# Side-chain replacements in a minibinder against a DUF1840 protein

The target is a bacterial DUF1840 domain-containing protein.

Target sequence: MLEPNGRQMLEIIGKGDSASGDKGILLPAEMPAAITALNVAVALDEQTRRDAQEREDASPRAEGISLRQRAAPFIDMLKRCHHADKEIVWGV

Starting binder sequence: SGKFKKLGGKNALFGELMEEAEDTAKEGLKSAKEKEDKEAFKSIIKNVEFAIEIFSGIDVLDKEIVEDFAEDLKKIIEEAKKN

Predicted complex (target, then binder):
């Protein structure tokens, strides 16, 4: 079973349907688009946090580790696997 | 192209990501042609369609900028389909 963080990363990169089956593959050719999706999601999260802080709305609560921090290891792994031309496989 | 690098305001954050996505697609197309990798063309089409979907969902981006980006990327899709 995928962890909640790993499932979120898969949903961001467009593999949410594959994650529901507990198995999947990300081919090297798909990794640049996956990195783009993750970077966009991080930028949106950071913009949302900045906008809320500027409005001083009930001081938004920190929801723990930011999306940027949670996505960074996955982005780094995608970059390394793309460079090495190695697919990523998950599931049992 | 570089036209998305000169975006200002809230668009600026996403402009560089748009340029990176376009450049990545163009580099992928060039590589697929050099390697004569027919499966890569199919992957490029899927990747570019996904990128259009991603940026089209960003509410803070001006609609005309997203449409211009999507138009540029669709040209890459059409080129990939020729192979």
């Amino acid at each position: 079973m995928l962890e909640p963080n790993g499932r979120q990363m898969l949903e961001i990169i467009g593999k949410g349907d594959s994650a529901s089956g507990d198995k999947g593959i990300l081919l090297p050719a798909e990794m640049p688009a996956a990195i783009t999706a993750l970077n966009v999601a991080v930028a949106l999260d950071e913009q949302t946090r900045r906008d809320a802080q500027e409005r001083e709305d009930a001081s938004p609560r920190a929801e723990g580790i930011s999306l940027r921090q949670r996505a960074a290891p996955f982005i780094d792994m995608l970059k390394r696997c793309h460079h090495a031309d190695k697919e990523i496989v998950w599931g049992v | 192209s570089g036209k998305f690098k000169k975006l200002g305001g809230k668009n600026a954050l996403f402009g560089e990501l748009m340029e990176e996505a376009e450049d990545t697609a163009k580099e992928g197309l060039k590589s697929a042609k050099e390697k004569e990798d027919k499966e890569a063309f199919k992957s490029i089409i899927k990747n570019v369609e996904f990128a259009i979907e991603i940026f089209s969902g960003i509410d803070v981006l001006d609609k005309e900028i997203v449409e211009d980006f999507a138009e540029d990327l669709k040209k890459i899709i059409e080129e990939a389909k020729k192979n």

All structures and outcomes here are computed predictions, and none has been checked by experiment.

## K10A

Does K10A reduce the binder's predicted hold on the target? Yes, the hold is reduced.

Binder K10 sits in a loop and forms a salt bridge with target D51. Alanine has neither the charge nor the reach for that pairing, and the variant cannot be placed reliably on the target, so the bridge probably helps position the binder. The starting design remains the current lead, on which the next round builds.

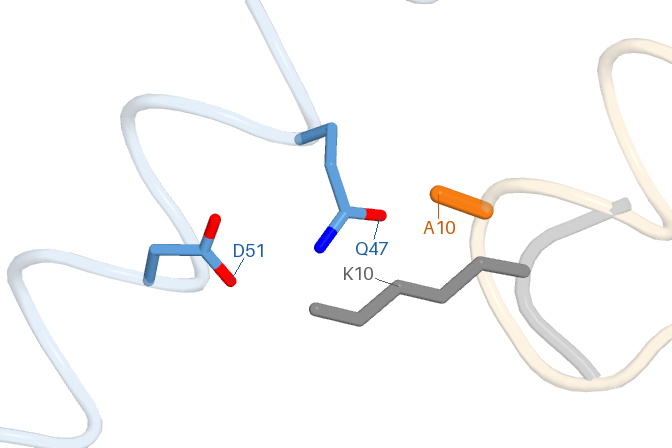
K10A near target Q47 and D51, with the old side chain gray, the new one orange and target residues blue. These views use one predicted model apiece and draw its polar contacts as dashes; only those that persist from model to model count as bonds in the text.

## T24S

Could T24S give the binder a tighter hold? No, the modelled hold stays similar.

Binder T24, in helix 1, rests against target P32, and serine does the same. Threonine's extra methyl group seems dispensable, but the replacement is not kept.

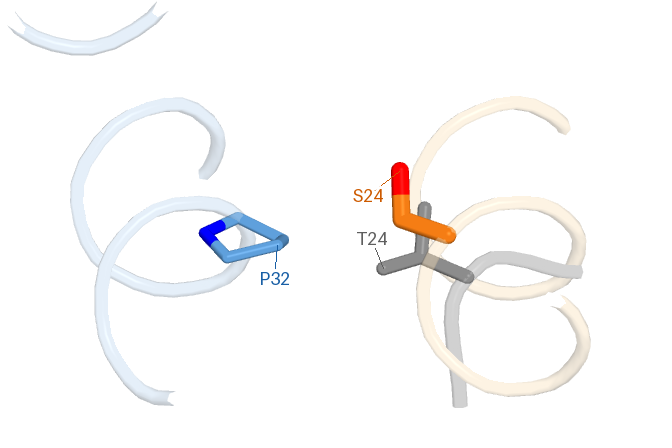
T24S beside target P32.

## I54F

What is the verdict on I54F? It is strongly detrimental to predicted binding.

Binder I54, in helix 2, nestles against target A37 and V40. With phenylalanine, no dependable binding arrangement emerges. A rigid aromatic ring may be too bulky this close to the target helix. The current lead keeps I54.

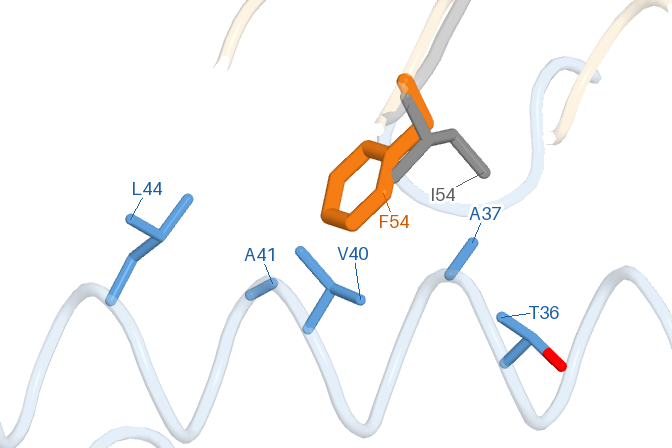
I54F laid onto the earlier pose, with target T36, A37, V40, A41 and L44.

## F50L

How would you judge F50L for binding the target? It is neutral, with predicted binding flat.

Binder F50, in helix 2, contacts target I13 and A37, whereas leucine meets target A33. Nearby, binder N47 trades its packing against A33 for a hydrogen bond to that residue's backbone. The new contacts may offset the lost ones, and the current lead is unchanged.

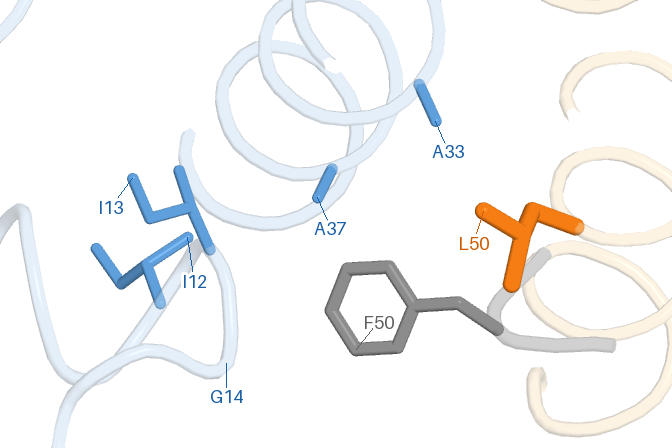
F50L among target I12, I13, G14, A33 and A37.

## L13V/L17F/F50D

Can L13V/L17F/F50D out-bind the current lead? No, it is predicted to fall far short.

In helix 1, binder L13 touches target A43, and binder L17 covers target N39 and V40. Binder F50 lies against target I13 and A37. The variant has no convincing placement and is dropped. Putting charged aspartate on a nonpolar patch is plausibly costly, but either helix 1 replacement could also contribute.

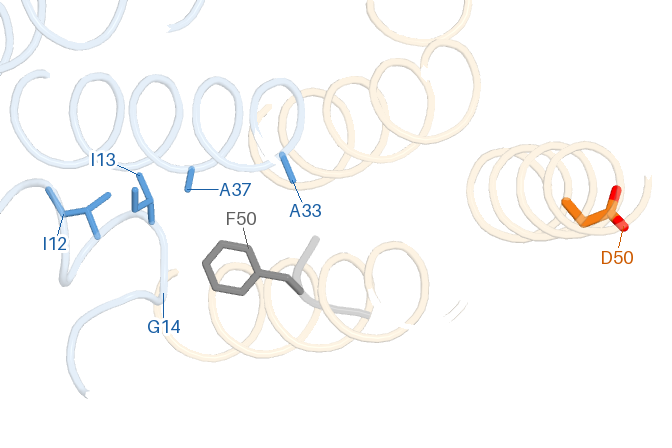
F50D laid onto the earlier pose, near target I13, A33 and A37.

## L17E

Does L17E weaken the binder's hold? No, the computed hold is essentially unaffected.

Binder L17's contacts with target N39 and V40 disappear, and glutamate finds no lasting partner. The binder also docks differently, so the tie does not show that the original interface accepts a charge here. The current lead stands.

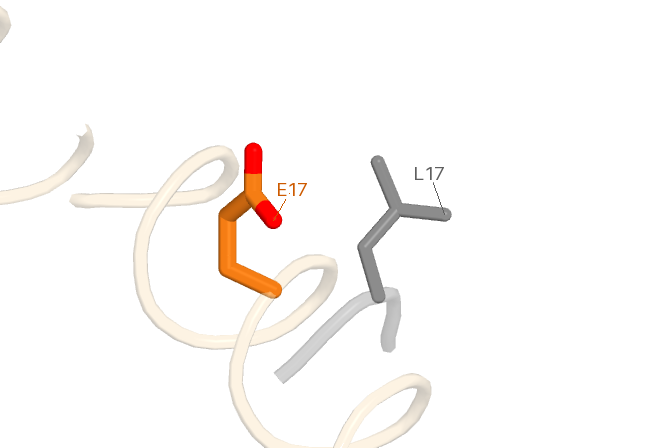
L17E with the old binder laid onto the new pose and no target residue close enough to draw.

## I58F

Could I58F tighten the hold on the target? No, the predicted hold is much looser.

Binder I58 reaches from a loop to target V40 and L44. Phenylalanine is also hydrophobic, yet it leaves the binder's position uncertain, suggesting that size and shape matter on this patch. I58 stays.

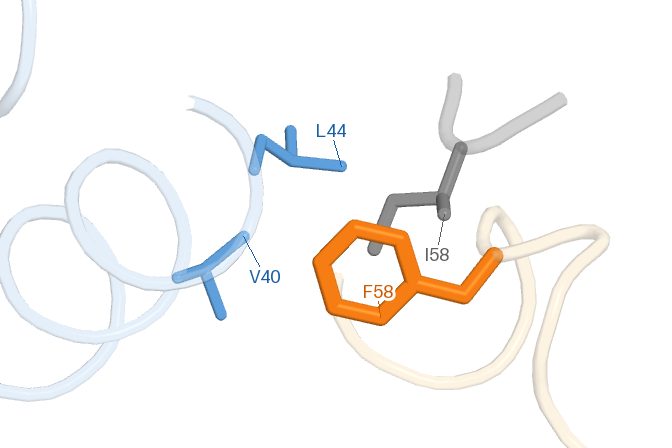
I58F beside target V40 and L44.

## F14L/A21L/I54V

What is the verdict on F14L/A21L/I54V? It is highly detrimental to modelled binding.

In helix 1, binder F14 lies across target A43 and L44, while binder A21 just grazes target T36. Binder I54 meets target A37 and V40. The variant yields no trustworthy complex and is set aside. Smaller side chains at binder positions 14 and 54 may leave gaps, and leucine at 21 may crowd the interface, but these effects cannot be separated.

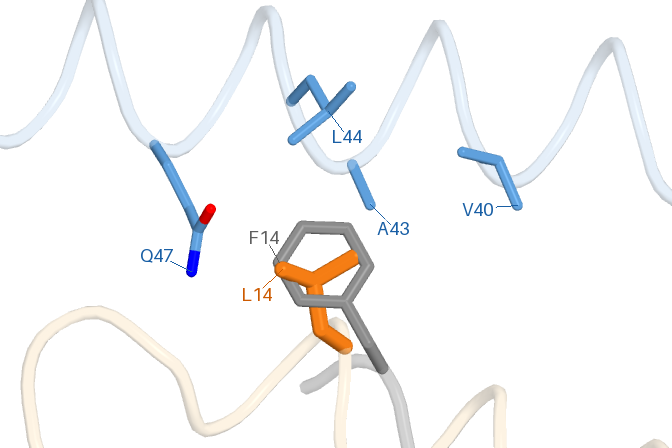
F14L near target V40, A43, L44 and Q47.

## G28E

What verdict would you give G28E? It is favourable, and predicted binding goes up.

Binder G28, in helix 1, has no stable target contact, and glutamate only brushes target P32. Elsewhere, binder K46 gains a salt bridge with target E30, while binder T24 eases away from P32. The benefit may come from that bridge or from a steadier helix, since glutamate suits helices better than flexible glycine does. This variant becomes the current lead.

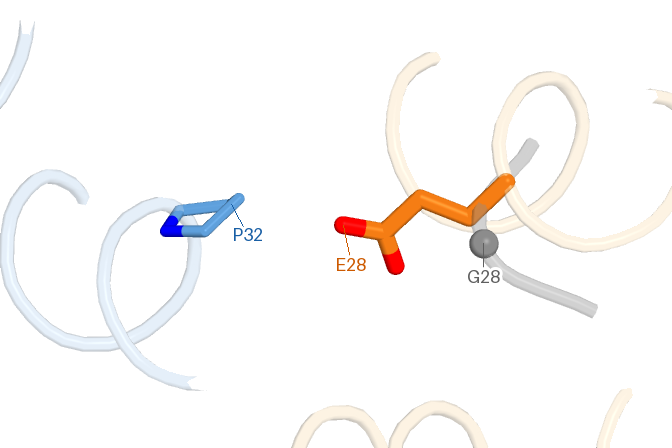
G28E beside target P32.

## L17V/E22L/T24S

Can L17V/E22L/T24S out-bind the current lead? Yes, it is predicted to do so.

All three sit in helix 1. Binder V17 keeps leucine's contacts with target N39 and V40, binder position 22 still has no regular target partner, and binder S24 skims target P32 as threonine did. The bridge from binder K46 is lost, as is the packing of binder L13 on target A43 and binder F50 on target I13.

These changes do not explain the gain, and no single replacement can be credited. All three join G28E in the current lead.

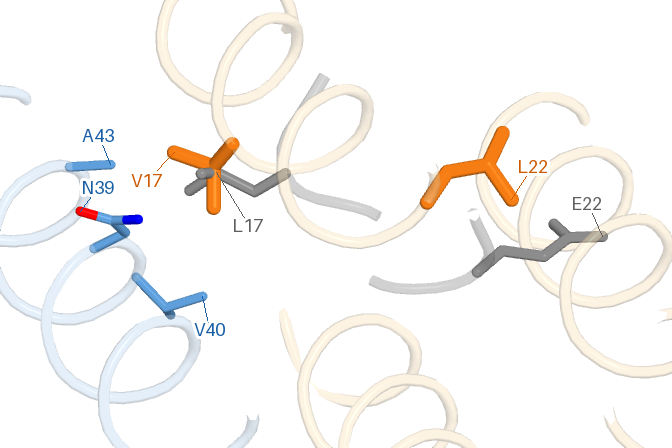
L17V and E22L, with target N39, V40 and A43.

## E28M

Does E28M reduce how well the binder holds on? Yes, the expected hold is greatly reduced.

In the current lead, binder E28 presses against target P32 and hydrogen-bonds to target H82. Methionine maintains neither contact, and the binder adopts another pose. Because methionine also suits helices, glutamate's value here probably includes its polar interaction. E28 is retained.

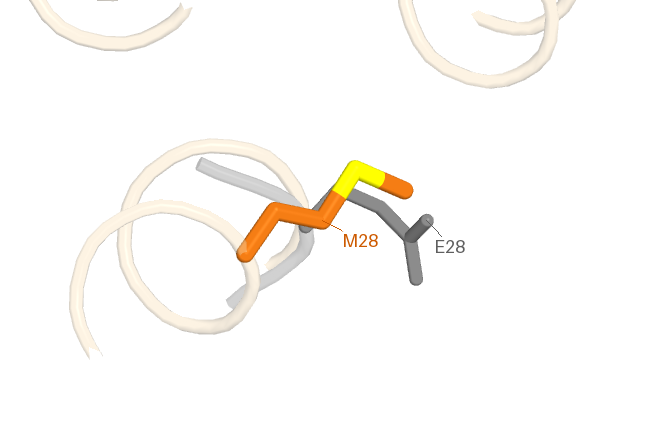
E28M with the old binder laid onto the new pose and no target residue within drawing range.

## F14V/E20K/E28Q

Could F14V/E20K/E28Q give a tighter hold? No, the computed hold is far looser.

Binder F14 covers target A43 and L44, binder E20 in helix 1 hydrogen-bonds to target N39, and binder E28 engages target P32 and H82. Valine offers less surface, lysine reverses a charge and glutamine removes one. Any of these could explain why the variant lacks a clear docking position. None is kept.

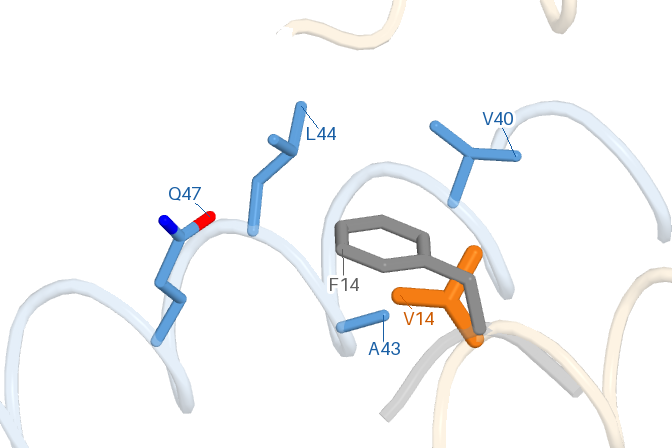
F14V laid onto the earlier pose, with target V40, A43, L44 and Q47.

## L13P/F50L/V60E

What is the verdict on L13P/F50L/V60E? It is detrimental to predicted binding.

Binder L13 lies along target E46, Q47 and R50, and binder F50 against target A33 and A37. Both positions lose these contacts as the pose shifts, and binder N47 again swaps packing on target A33 for a backbone hydrogen bond. In a loop, binder V60 has no consistent partner; glutamate there makes a backbone hydrogen bond with target Q47 but approaches the like-charged target E54.

Charge repulsion and proline's disruption of helix 1 are both plausible causes, while F50L alone is neutral in the starting design. The current lead stands.

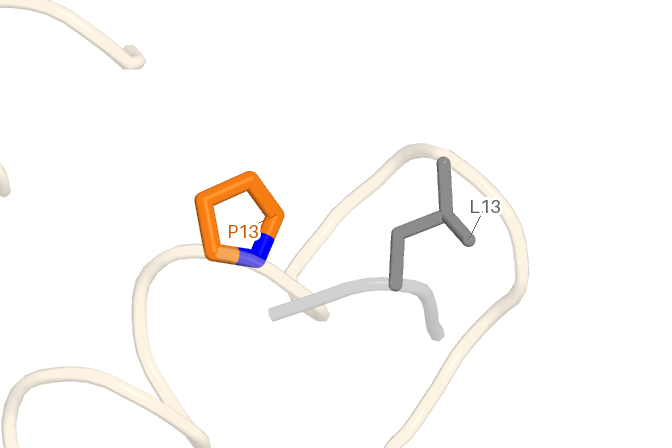
L13P with the old binder laid onto the new pose and no target residue near enough to show.

## V17L/E20D/F55M

How would you judge V17L/E20D/F55M? It is very unfavourable, and modelled binding drops sharply.

Binder position 17 still contacts target N39 and V40, and binder M55, in helix 2, meets V40 as F55 does. The shorter binder D20 loses E20's hydrogen bond to target N39. Binder I58 gains contact with target L44, while binder F50 lets go of target A33. The lost hydrogen bond may matter, but this round does not isolate it. The variant is discarded.

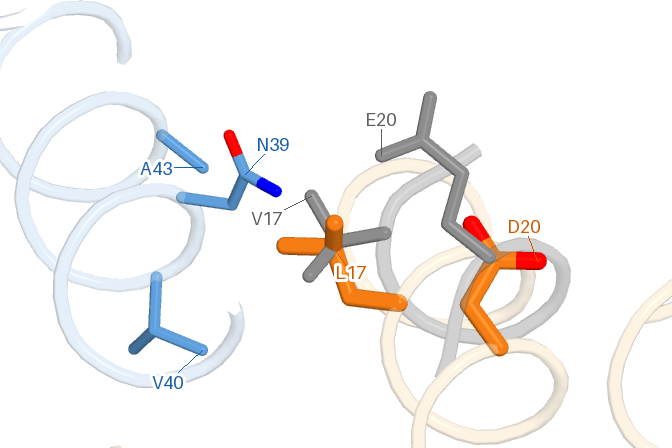
V17L and E20D near target N39, V40 and A43.

## I54M/F55V/V60N

Can I54M/F55V/V60N out-bind the current lead? No, its predicted binding falls far short.

Binder I54 touches target A37 and shares target V40 with binder F55, while binder V60 has no settled contact. The variant cannot be docked with confidence and is not kept. Reshaping two neighbouring hydrophobic residues may undo the fit around V40, though V60N could contribute too.

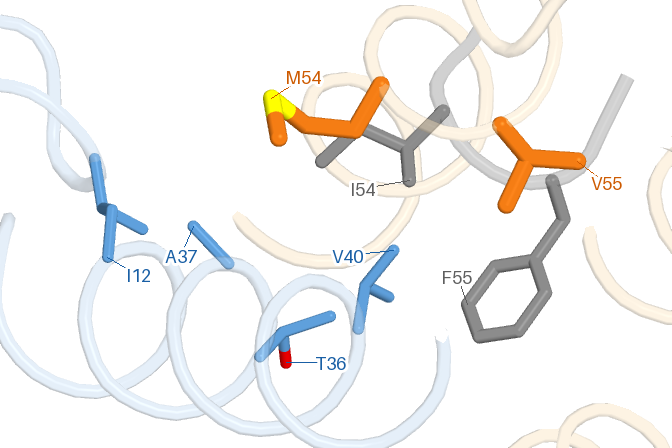
I54M and F55V, with target I12, T36, A37 and V40.

## F50Y

Does F50Y loosen the binder's hold? No, the predicted hold is about the same.

Binder F50 contacts target A33 and A37, and tyrosine keeps only A33. As with leucine earlier, this position seems to tolerate another sizeable, mostly nonpolar side chain. The current lead keeps F50.

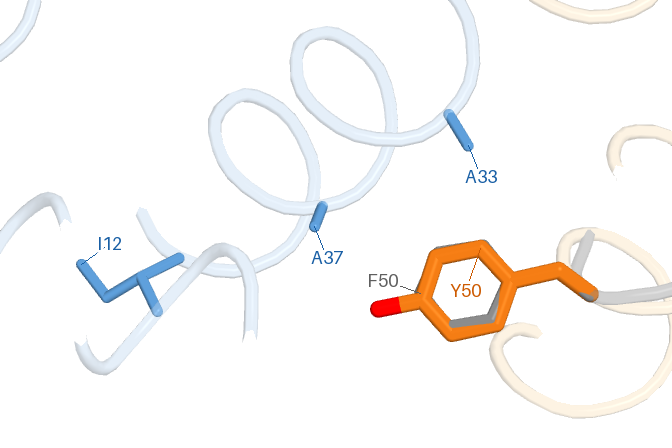
F50Y near target I12, A33 and A37.

## I54L

Could I54L give the binder a tighter hold? Yes, the modelled hold is tighter.

Binder I54 contacts target A37 and V40, whereas leucine lies against T36 and V40. The two side chains are equal in size but branch differently, so the gain probably reflects shape. That fits the poor result with bulky phenylalanine; valine and methionine appear only in combinations and cannot be judged alone. I54L is carried forward.

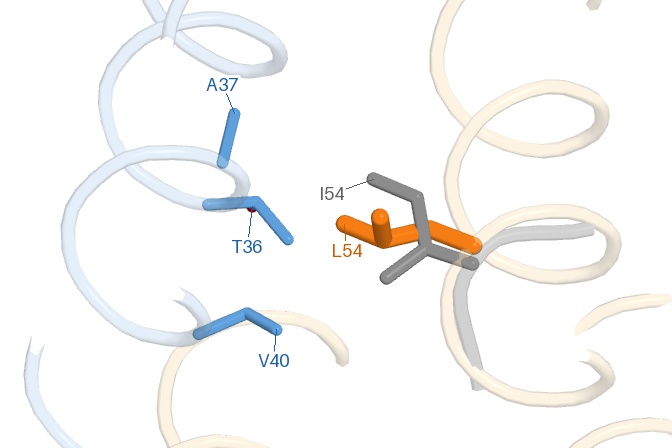
I54L beside target T36, A37 and V40.

## L17V/E22L/T24S/G28E/I54L

The best design overall carries these five replacements. It has a confidently modelled interface and is predicted to bind far better than the starting design.

Final binder sequence: SGKFKKLGGKNALFGEVMEEALDSAKEELKSAKEKEDKEAFKSIIKNVEFAIELFSGIDVLDKEIVEDFAEDLKKIIEEAKKN

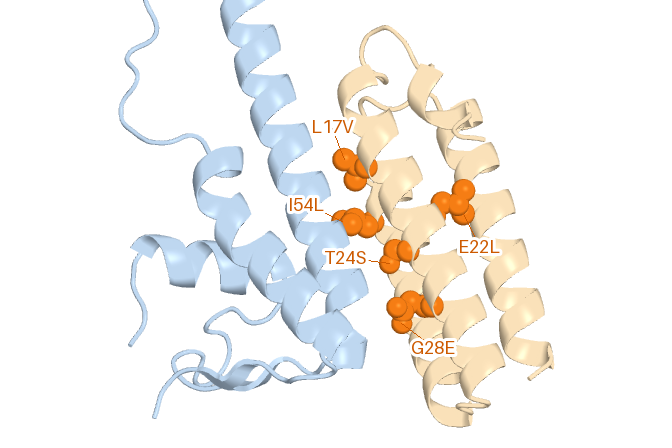
The final complex, with the target pale blue, the binder pale orange and side chains that differ from the start as orange spheres.

## What this target wants from a binder

The predictions favour closely fitted hydrophobic side chains around target V40: aliphatic binder V17, L54 and I58, together with aromatic F55. Binder F14 extends this surface over target A43 and L44, binder L13 lies along target E46, Q47 and R50, and binder V60 also meets Q47. Binder position 50, near target A33, accepts phenylalanine, leucine or tyrosine.

Around this core, the predictions favour polar partners. Glutamate at binder position 28 has the clearest support, meeting target P32 and H82. Binder N47 hydrogen-bonds to the backbone of target A29, binder K10 helps in the starting design, and binder E20 may be worth preserving.

They disfavour phenylalanine at binder positions 54 and 58, methionine at 28 and alanine at 10. With less certainty, because the evidence comes from combined replacements, they also argue against shrinking binder F14, putting a charge at position 50 or introducing proline into helix 1.